Side chain swaps in a nanobody against a ketosteroid isomerase-like protein

The nanobody covered a mostly helical surface on a ketosteroid isomerase-like protein from Alphaproteobacteria, where two helical stretches and nearby loops present a mix of polar and hydrophobic side chains. Nothing was measured in the lab: all structures and effects on binding are model predictions.

Target sequence: MSEESTVLAVAERFFAAVEAGDAATVRDSYAPDVVIWHGHTRQQQDRETNVDTLTQFIALTGDRRYTDRKLRFFPGGFVQQHLLIATSNGGAVLELPAALVCEVADGRITRLEEYFDNAAVIEWSQAPNFA

Starting nanobody: DVQLVESGGGLVQPGGSLRLSCVASGFSLKNFGTGWVRQAPGKGLEWVSYIMMVGKTYYADSVEGRFAISRDNAKNTLYLQMNRLKPEDTAVYYCAKEYSNFGPHDVENMEIAGQGTQVTVSS

The predicted pose of the binder on its target:
């Protein structure tokens, strides 16, 4: 398989796993020493901490979808832009534009940088019907 | 208005125990991750313990095995049981509310809103 096909397959598996709530597959998509970085904190997170955060997100949402996806290969990784649509268990809807820049080696994500408006997430989590 | 009121601090001998409480108002503990941070004299803030909205708990290496975080969602109260206290545990302890349940679990994602409670461990 070409590098492009391999990298894009990693991306498709990763995002599908999040939509499905499959935290085990998300974890396995990361290299053990992956670095996850978020624009709003400008701080790094390790694999297990990121998976714990995602596991909570999955548990507190009844539905998660990546829409308006724009996935682009570059040598060594991919960029994805999307609109994340998530519904809390109480029915509150998050519509979150986001961008991810990821590096891939040996079929696993070695670095993930994510950019989104964290104020929108805070407002959503405070909705009266969130839970 | 979000409020966090810490209590239960005091003077205790090394090896002693204290139980800190944090009463929250203006939000429900069941809907947010919360935790404890501390500030020793002349030092910056140090993360101590954290409990996720769904109940998973975390501890700084310096306190693991000695401290236990818990909460009572019905009383909207967060607790920190502190055992085998050491002089280096001397600090003002604050409870903190997570800004985002779905962001990184670190000090930058935590809001302090109370006055804190003083813990002094001294012979």

Numbering runs sequentially along each chain and follows no antibody scheme. Residues belong to the nanobody unless marked as the target's. Each variant was compared with the parent sequence, meaning the best design up to that point.

1. M53L+F102K+P104H replaced Met53, which touched target Gln56 and Leu60; Phe102, which lay among target Phe57, Val121, Trp124 and their neighbours; and Pro104, beside target His38 and Thr41. The variant was inferior by the score. It had no reliable placement, plausibly because a lysine charge suits that hydrophobic patch poorly, though any of the swaps could have contributed.

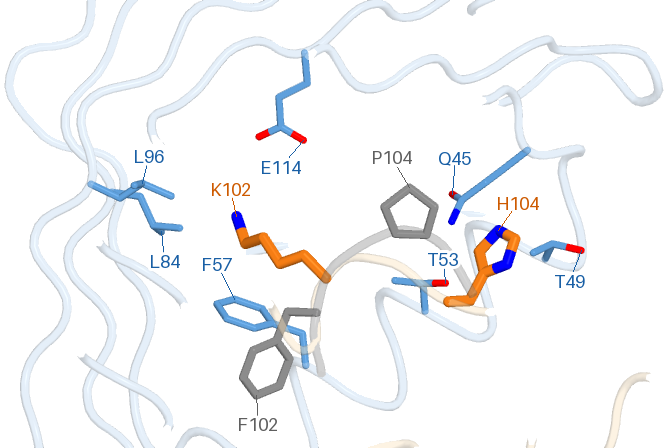
F102K and P104H near target Thr53, Phe57 and Leu96, with old side chains gray, new ones orange and target residues blue. The close-ups each come from a single predicted structure, whose polar contacts are dashed; the description keeps to bonds found in a majority of the models.

2. M52R+M53V+Y58K altered Met53 along with Met52, which rested on target Asp52 and Gln56, and Tyr58, hydrogen-bonded to that aspartate. The score was essentially level, and the parent sequence stayed. Val53 preserved the methionine's contacts, but neither new positive side chain engaged target Asp52. Fresh contacts from Asn31 and Phe32 may have offset the loss.

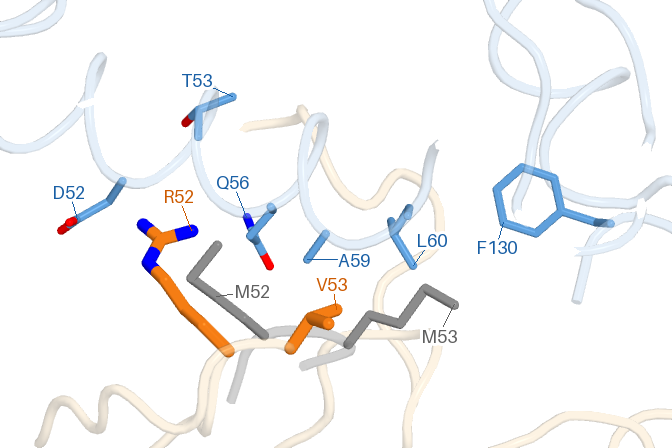
M52R and M53V beside target Asp52, Gln56 and Leu60.

3. N101E+G103L+P104A changed Asn101, which had a backbone hydrogen bond with target Gln56; Gly103, which grazed target His40, Gln45 and Thr53; and Pro104. The modelled interface deteriorated. No dependable pose emerged, perhaps because the loop's shape relied on flexible glycine next to rigid proline.

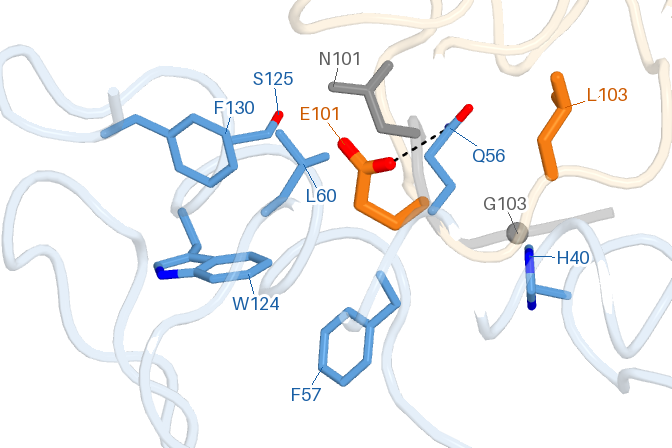
N101E and G103L near target His40, Gln56 and Phe57.

4. M53V+Y99K+N101P revisited Met53 and Asn101, both linked to target Gln56, and replaced Tyr99, which leaned on target Ile122. Superior by the score, this became the parent sequence. In a shifted pose, Lys99 kept the tyrosine's contact and added a backbone hydrogen bond with target Ser125, Pro101 reached target Leu60 and Val121, and Val53 and Tyr50 made new contacts with target Gln56. Proline may have steadied the loop while adding nonpolar surface, but its share cannot be separated.

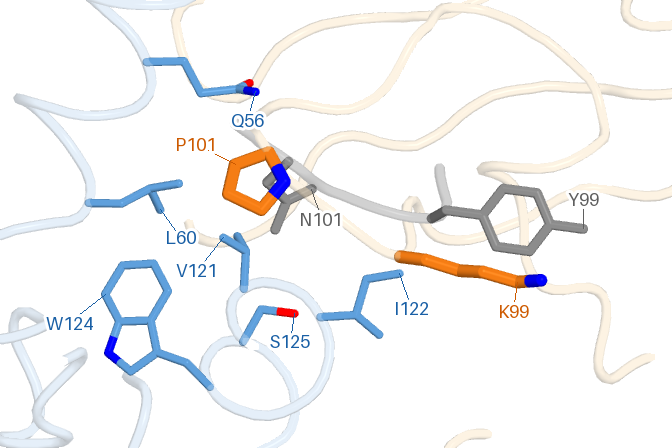
N101P and Y99K with target Gln56, Val121, Ile122 and Ser125.

5. S100G removed a side chain that hydrogen-bonded to target Asn118 and touched target Ile122. The result was inferior by the score. Gly100 only brushed the isoleucine, and Asn31, Phe32 and Tyr50 lost contacts. The serine hydroxyl probably helped position the loop.

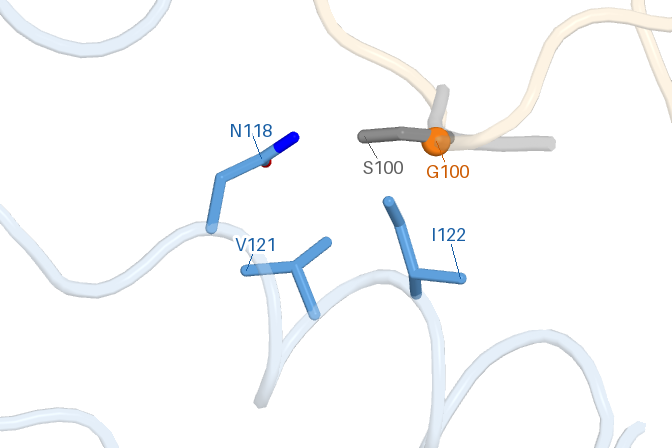
S100G beside target Asn118, Val121 and Ile122.

6. G33A+K99Y+S100F enlarged Gly33, at the fringe of target Gln56, and replaced Lys99 and Ser100, which together held target Asn118, Ile122 and Ser125. The modelled interface deteriorated sharply, leaving no trustworthy pose. A phenyl ring cannot supply serine's hydrogen bond, which makes S100F a reasonable suspect.

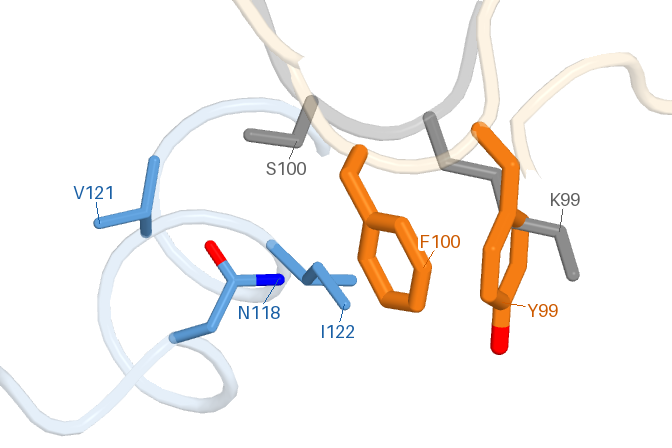
S100F and K99Y facing target Asn118, Val121 and Ile122.

7. M52R+P101A+P104S exchanged Met52, on target Asp52 and Gln56, and two prolines that covered target Leu60, Val121 and Thr41. By the score it was far inferior. The nanobody could not be placed with confidence. Losing both prolines may have loosened the loop, although the arginine could also have mattered.

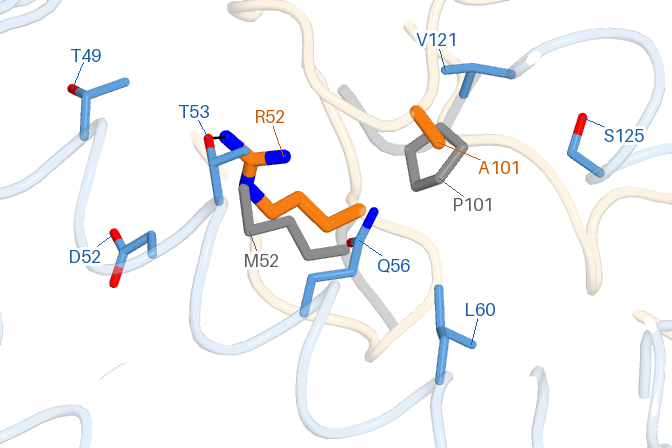
M52R and P101A near target Asp52, Gln56 and Val121.

8. G33M put a long side chain where glycine had scarcely reached target Gln56. The modelled interface improved, and the swap was carried forward. Met33 hardly touched the target either, so its own contacts do not explain the gain. The effect may have been indirect: Pro101 traded target Leu60 for target Ser125, and His105 gained a hydrogen bond to target Thr53, while Tyr50 and Phe102 lost hydrogen bonds.

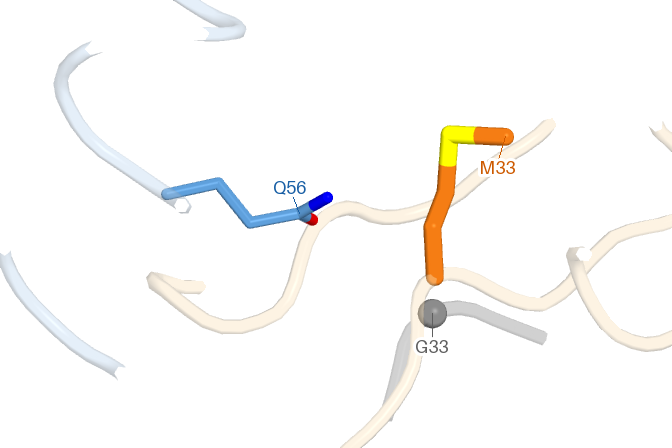
G33M next to target Gln56.

9. N31S+K56R+P101Q changed Asn31, on target Ala131; Lys56, salt-bridged to target Asp52; and Pro101, against target Val121, Trp124 and Ser125. This proved far inferior by the score. Arg56 kept the bridge, but Ser31 made only glancing contact, and Gln101 touched just target Leu60, without the backbone bond to target Gln56. A flexible polar side chain probably fitted this nonpolar spot less well.

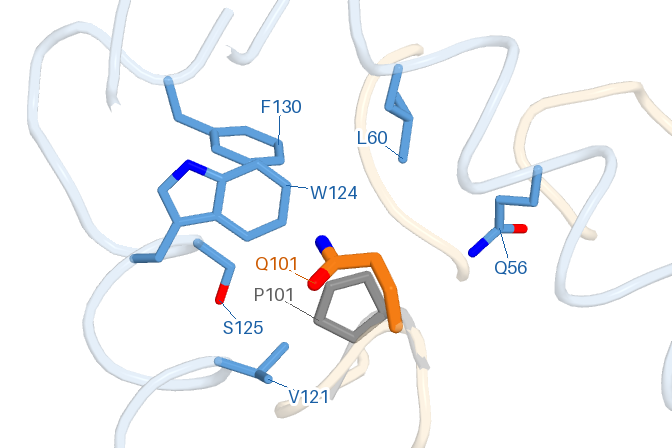
P101Q among target Gln56, Leu60, Val121 and Trp124.

10. M33L+E98D+S100Y replaced the peripheral Met33 along with Glu98 and Ser100, hydrogen-bonded to target Gln56 and Asn118 respectively. A large deterioration of the modelled interface followed. Both bonds disappeared, the pose moved, and Tyr100 lay against target His40, Thr41 and Asn118. Aspartate was likely too short to reach, and tyrosine's bulk may have displaced the loop.

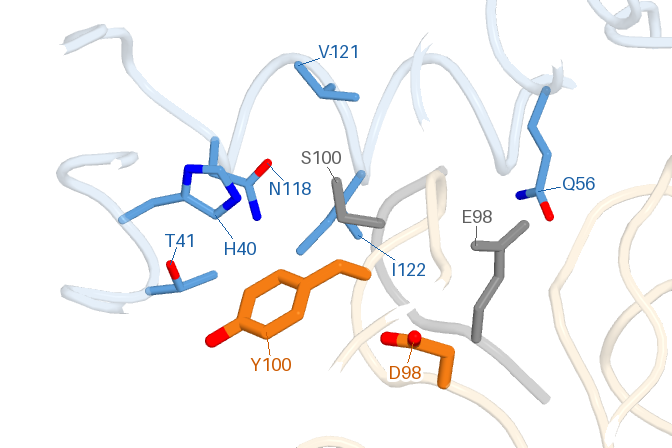
S100Y and E98D with target His40, Gln56 and Asn118.

11. Y58R+S100L removed the hydroxyls that bonded to target Asp52 and Asn118. The variant was markedly inferior by the score. Arg58 formed a salt bridge with the aspartate and Leu100 sat against target Asn118 and Ile122, but Pro101 lost its backbone bond to target Gln56. Charge pairing and nonpolar contact apparently could not make up for the lost hydrogen bonds.

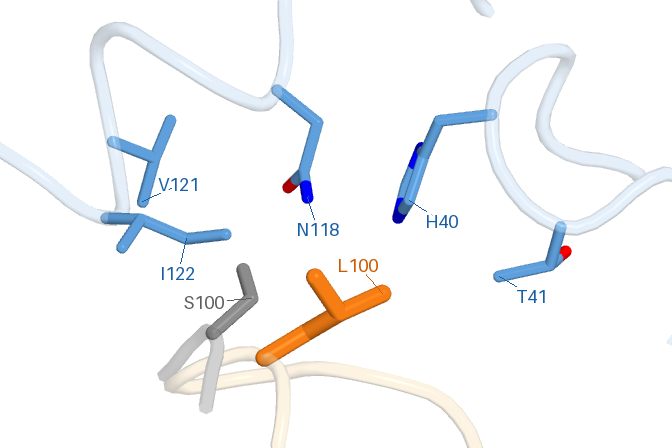
S100L near target Asn118, Val121 and Ile122.

12. M52K placed a positive charge where methionine lay across target Asp52 and Gln56. The modelled interface deteriorated severely, with no credible pose. Burying an ammonium group may have cost more than the nearby aspartate could repay. Charge alone is an incomplete explanation, since arginine was tolerated in the different setting of variant 2.

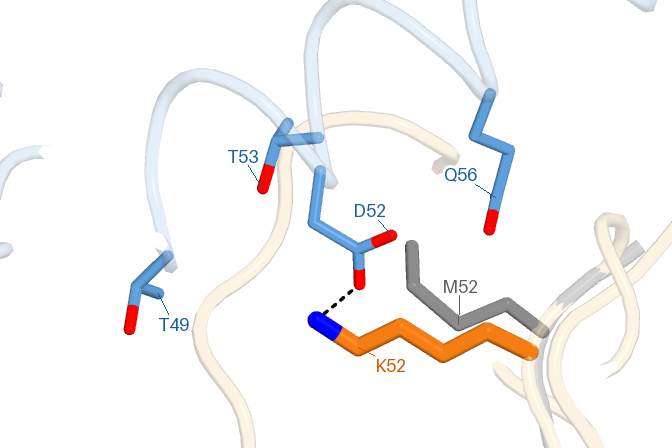
M52K beside target Asp52, Thr53 and Gln56.

13. F32L+P101G+F102W altered Phe32, on target Phe130; Pro101, on the target helix around Trp124; and Phe102, nestled among target Phe57, Leu96, Phe116 and Val121. It came out far inferior by the score. The pose shifted, with Trp102 making backbone hydrogen bonds to target His38 and Gln45, and Gly101 to target His40, while Leu32 made little contact. The larger ring and looser backbone may have pulled the loop out of register.

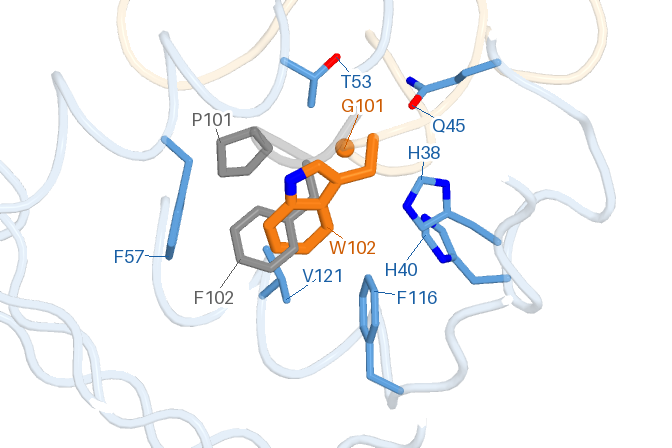
F102W and P101G with target His38, His40, Phe57 and Phe116.

14. S100L+P101G replaced the serine bonded to target Asn118 and the proline whose backbone bonded to target Gln56. The modelled interface deteriorated greatly. No pose was certain enough to interpret, but losing a polar anchor and a backbone restraint together is a plausible cause.

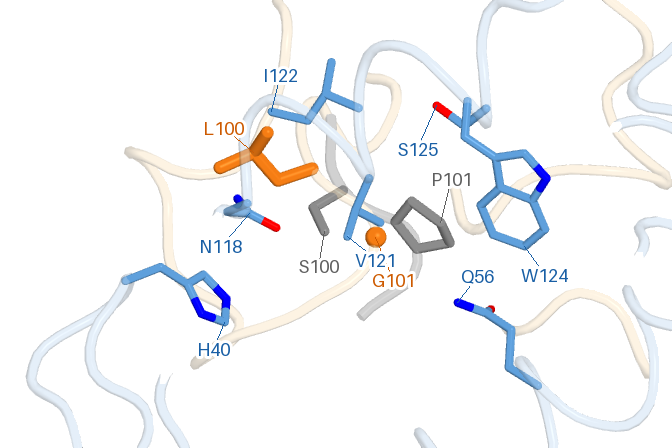
S100L and P101G laid onto the parent sequence's pose, near target Gln56, Asn118 and Trp124.

15. F32H+P104Y changed Phe32, against target Phe130, and Pro104, against target Thr41. This variant was superior by the score and took over as the parent sequence. His32 had no stable partner, whereas Tyr104 spread over target His38, His40, Thr41 and Thr53, and Asp106 settled against target Gln43. A polar aromatic ring plausibly suits that histidine and threonine patch, though neither swap was tested alone.

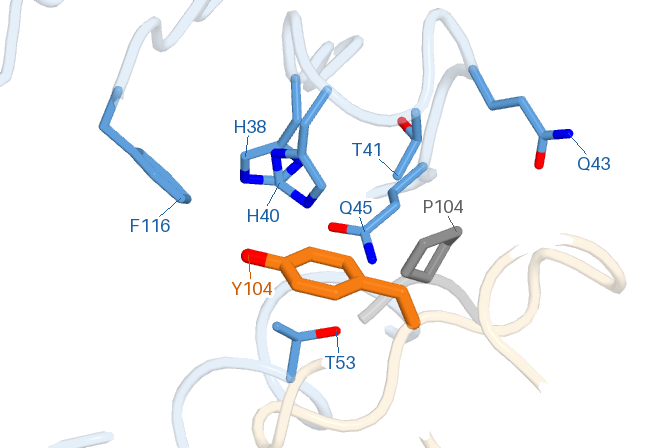
P104Y among target His38, His40, Thr41 and Thr53.

16. M33G+P101I+Y104P removed Met33, at the edge of target Gln56; Pro101, on target Val121, Trp124 and Ser125; and Tyr104, on the target's histidine patch. The modelled interface improved, and all three swaps were kept. Ile101 pressed against target Gln56 and Phe57 without proline's backbone bond, and Pro104 returned to target Thr41. Asn31 and His32 met target Ala131 and Phe130, and Tyr50 replaced Glu98 in bonding to target Gln56. Branched hydrophobic bulk at 101 may have helped, but the two reversions prevent assigning credit.

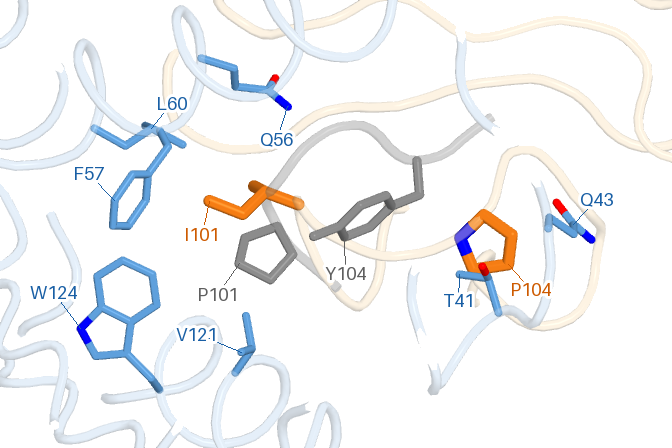
P101I and Y104P near target Thr41, Gln56 and Phe57.

Variant 16 was the best overall. It differed from the start by F32H+M53V+Y99K+N101I, was far superior to it by the score, and had a confidently predicted interface.

Final nanobody: DVQLVESGGGLVQPGGSLRLSCVASGFSLKNHGTGWVRQAPGKGLEWVSYIMVVGKTYYADSVEGRFAISRDNAKNTLYLQMNRLKPEDTAVYYCAKEKSIFGPHDVENMEIAGQGTQVTVSS

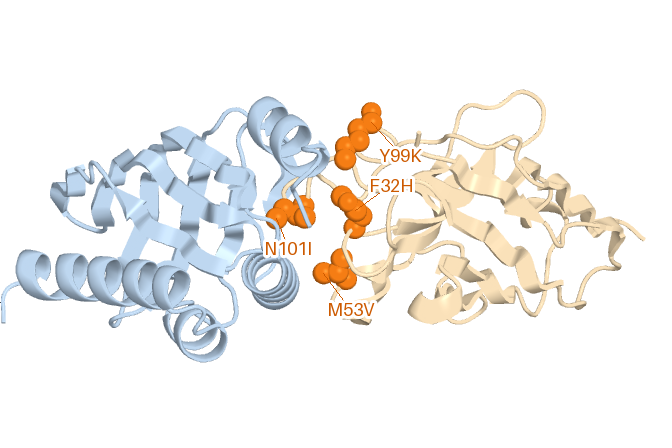
The final complex, with the target pale blue, the nanobody pale orange and side chains that differ from the start as orange spheres.

For this target, the predictions favor a hydrophobic loop tip: a nonpolar residue such as isoleucine or proline at 101, and Phe102 against target Phe57, Phe116 and Val121. Next to it they favor a small hydrogen-bonding Ser100 for target Asn118, with Lys99 along target Ile122 and Ser125. On the other helix, Tyr50, Met52 and Val53 surround target Gln56, while Lys56 and Tyr58 pair with target Asp52. Positions 32, 33 and 104 allowed more than one solution, depending on the rest of the sequence.

The clearest things to avoid, from single swaps, are lysine at 52 and glycine at 100. The combined swaps also argue, less directly, against bulky residues at 100, against glycine, alanine, glutamine or glutamate at 101, and against lysine or tryptophan at 102.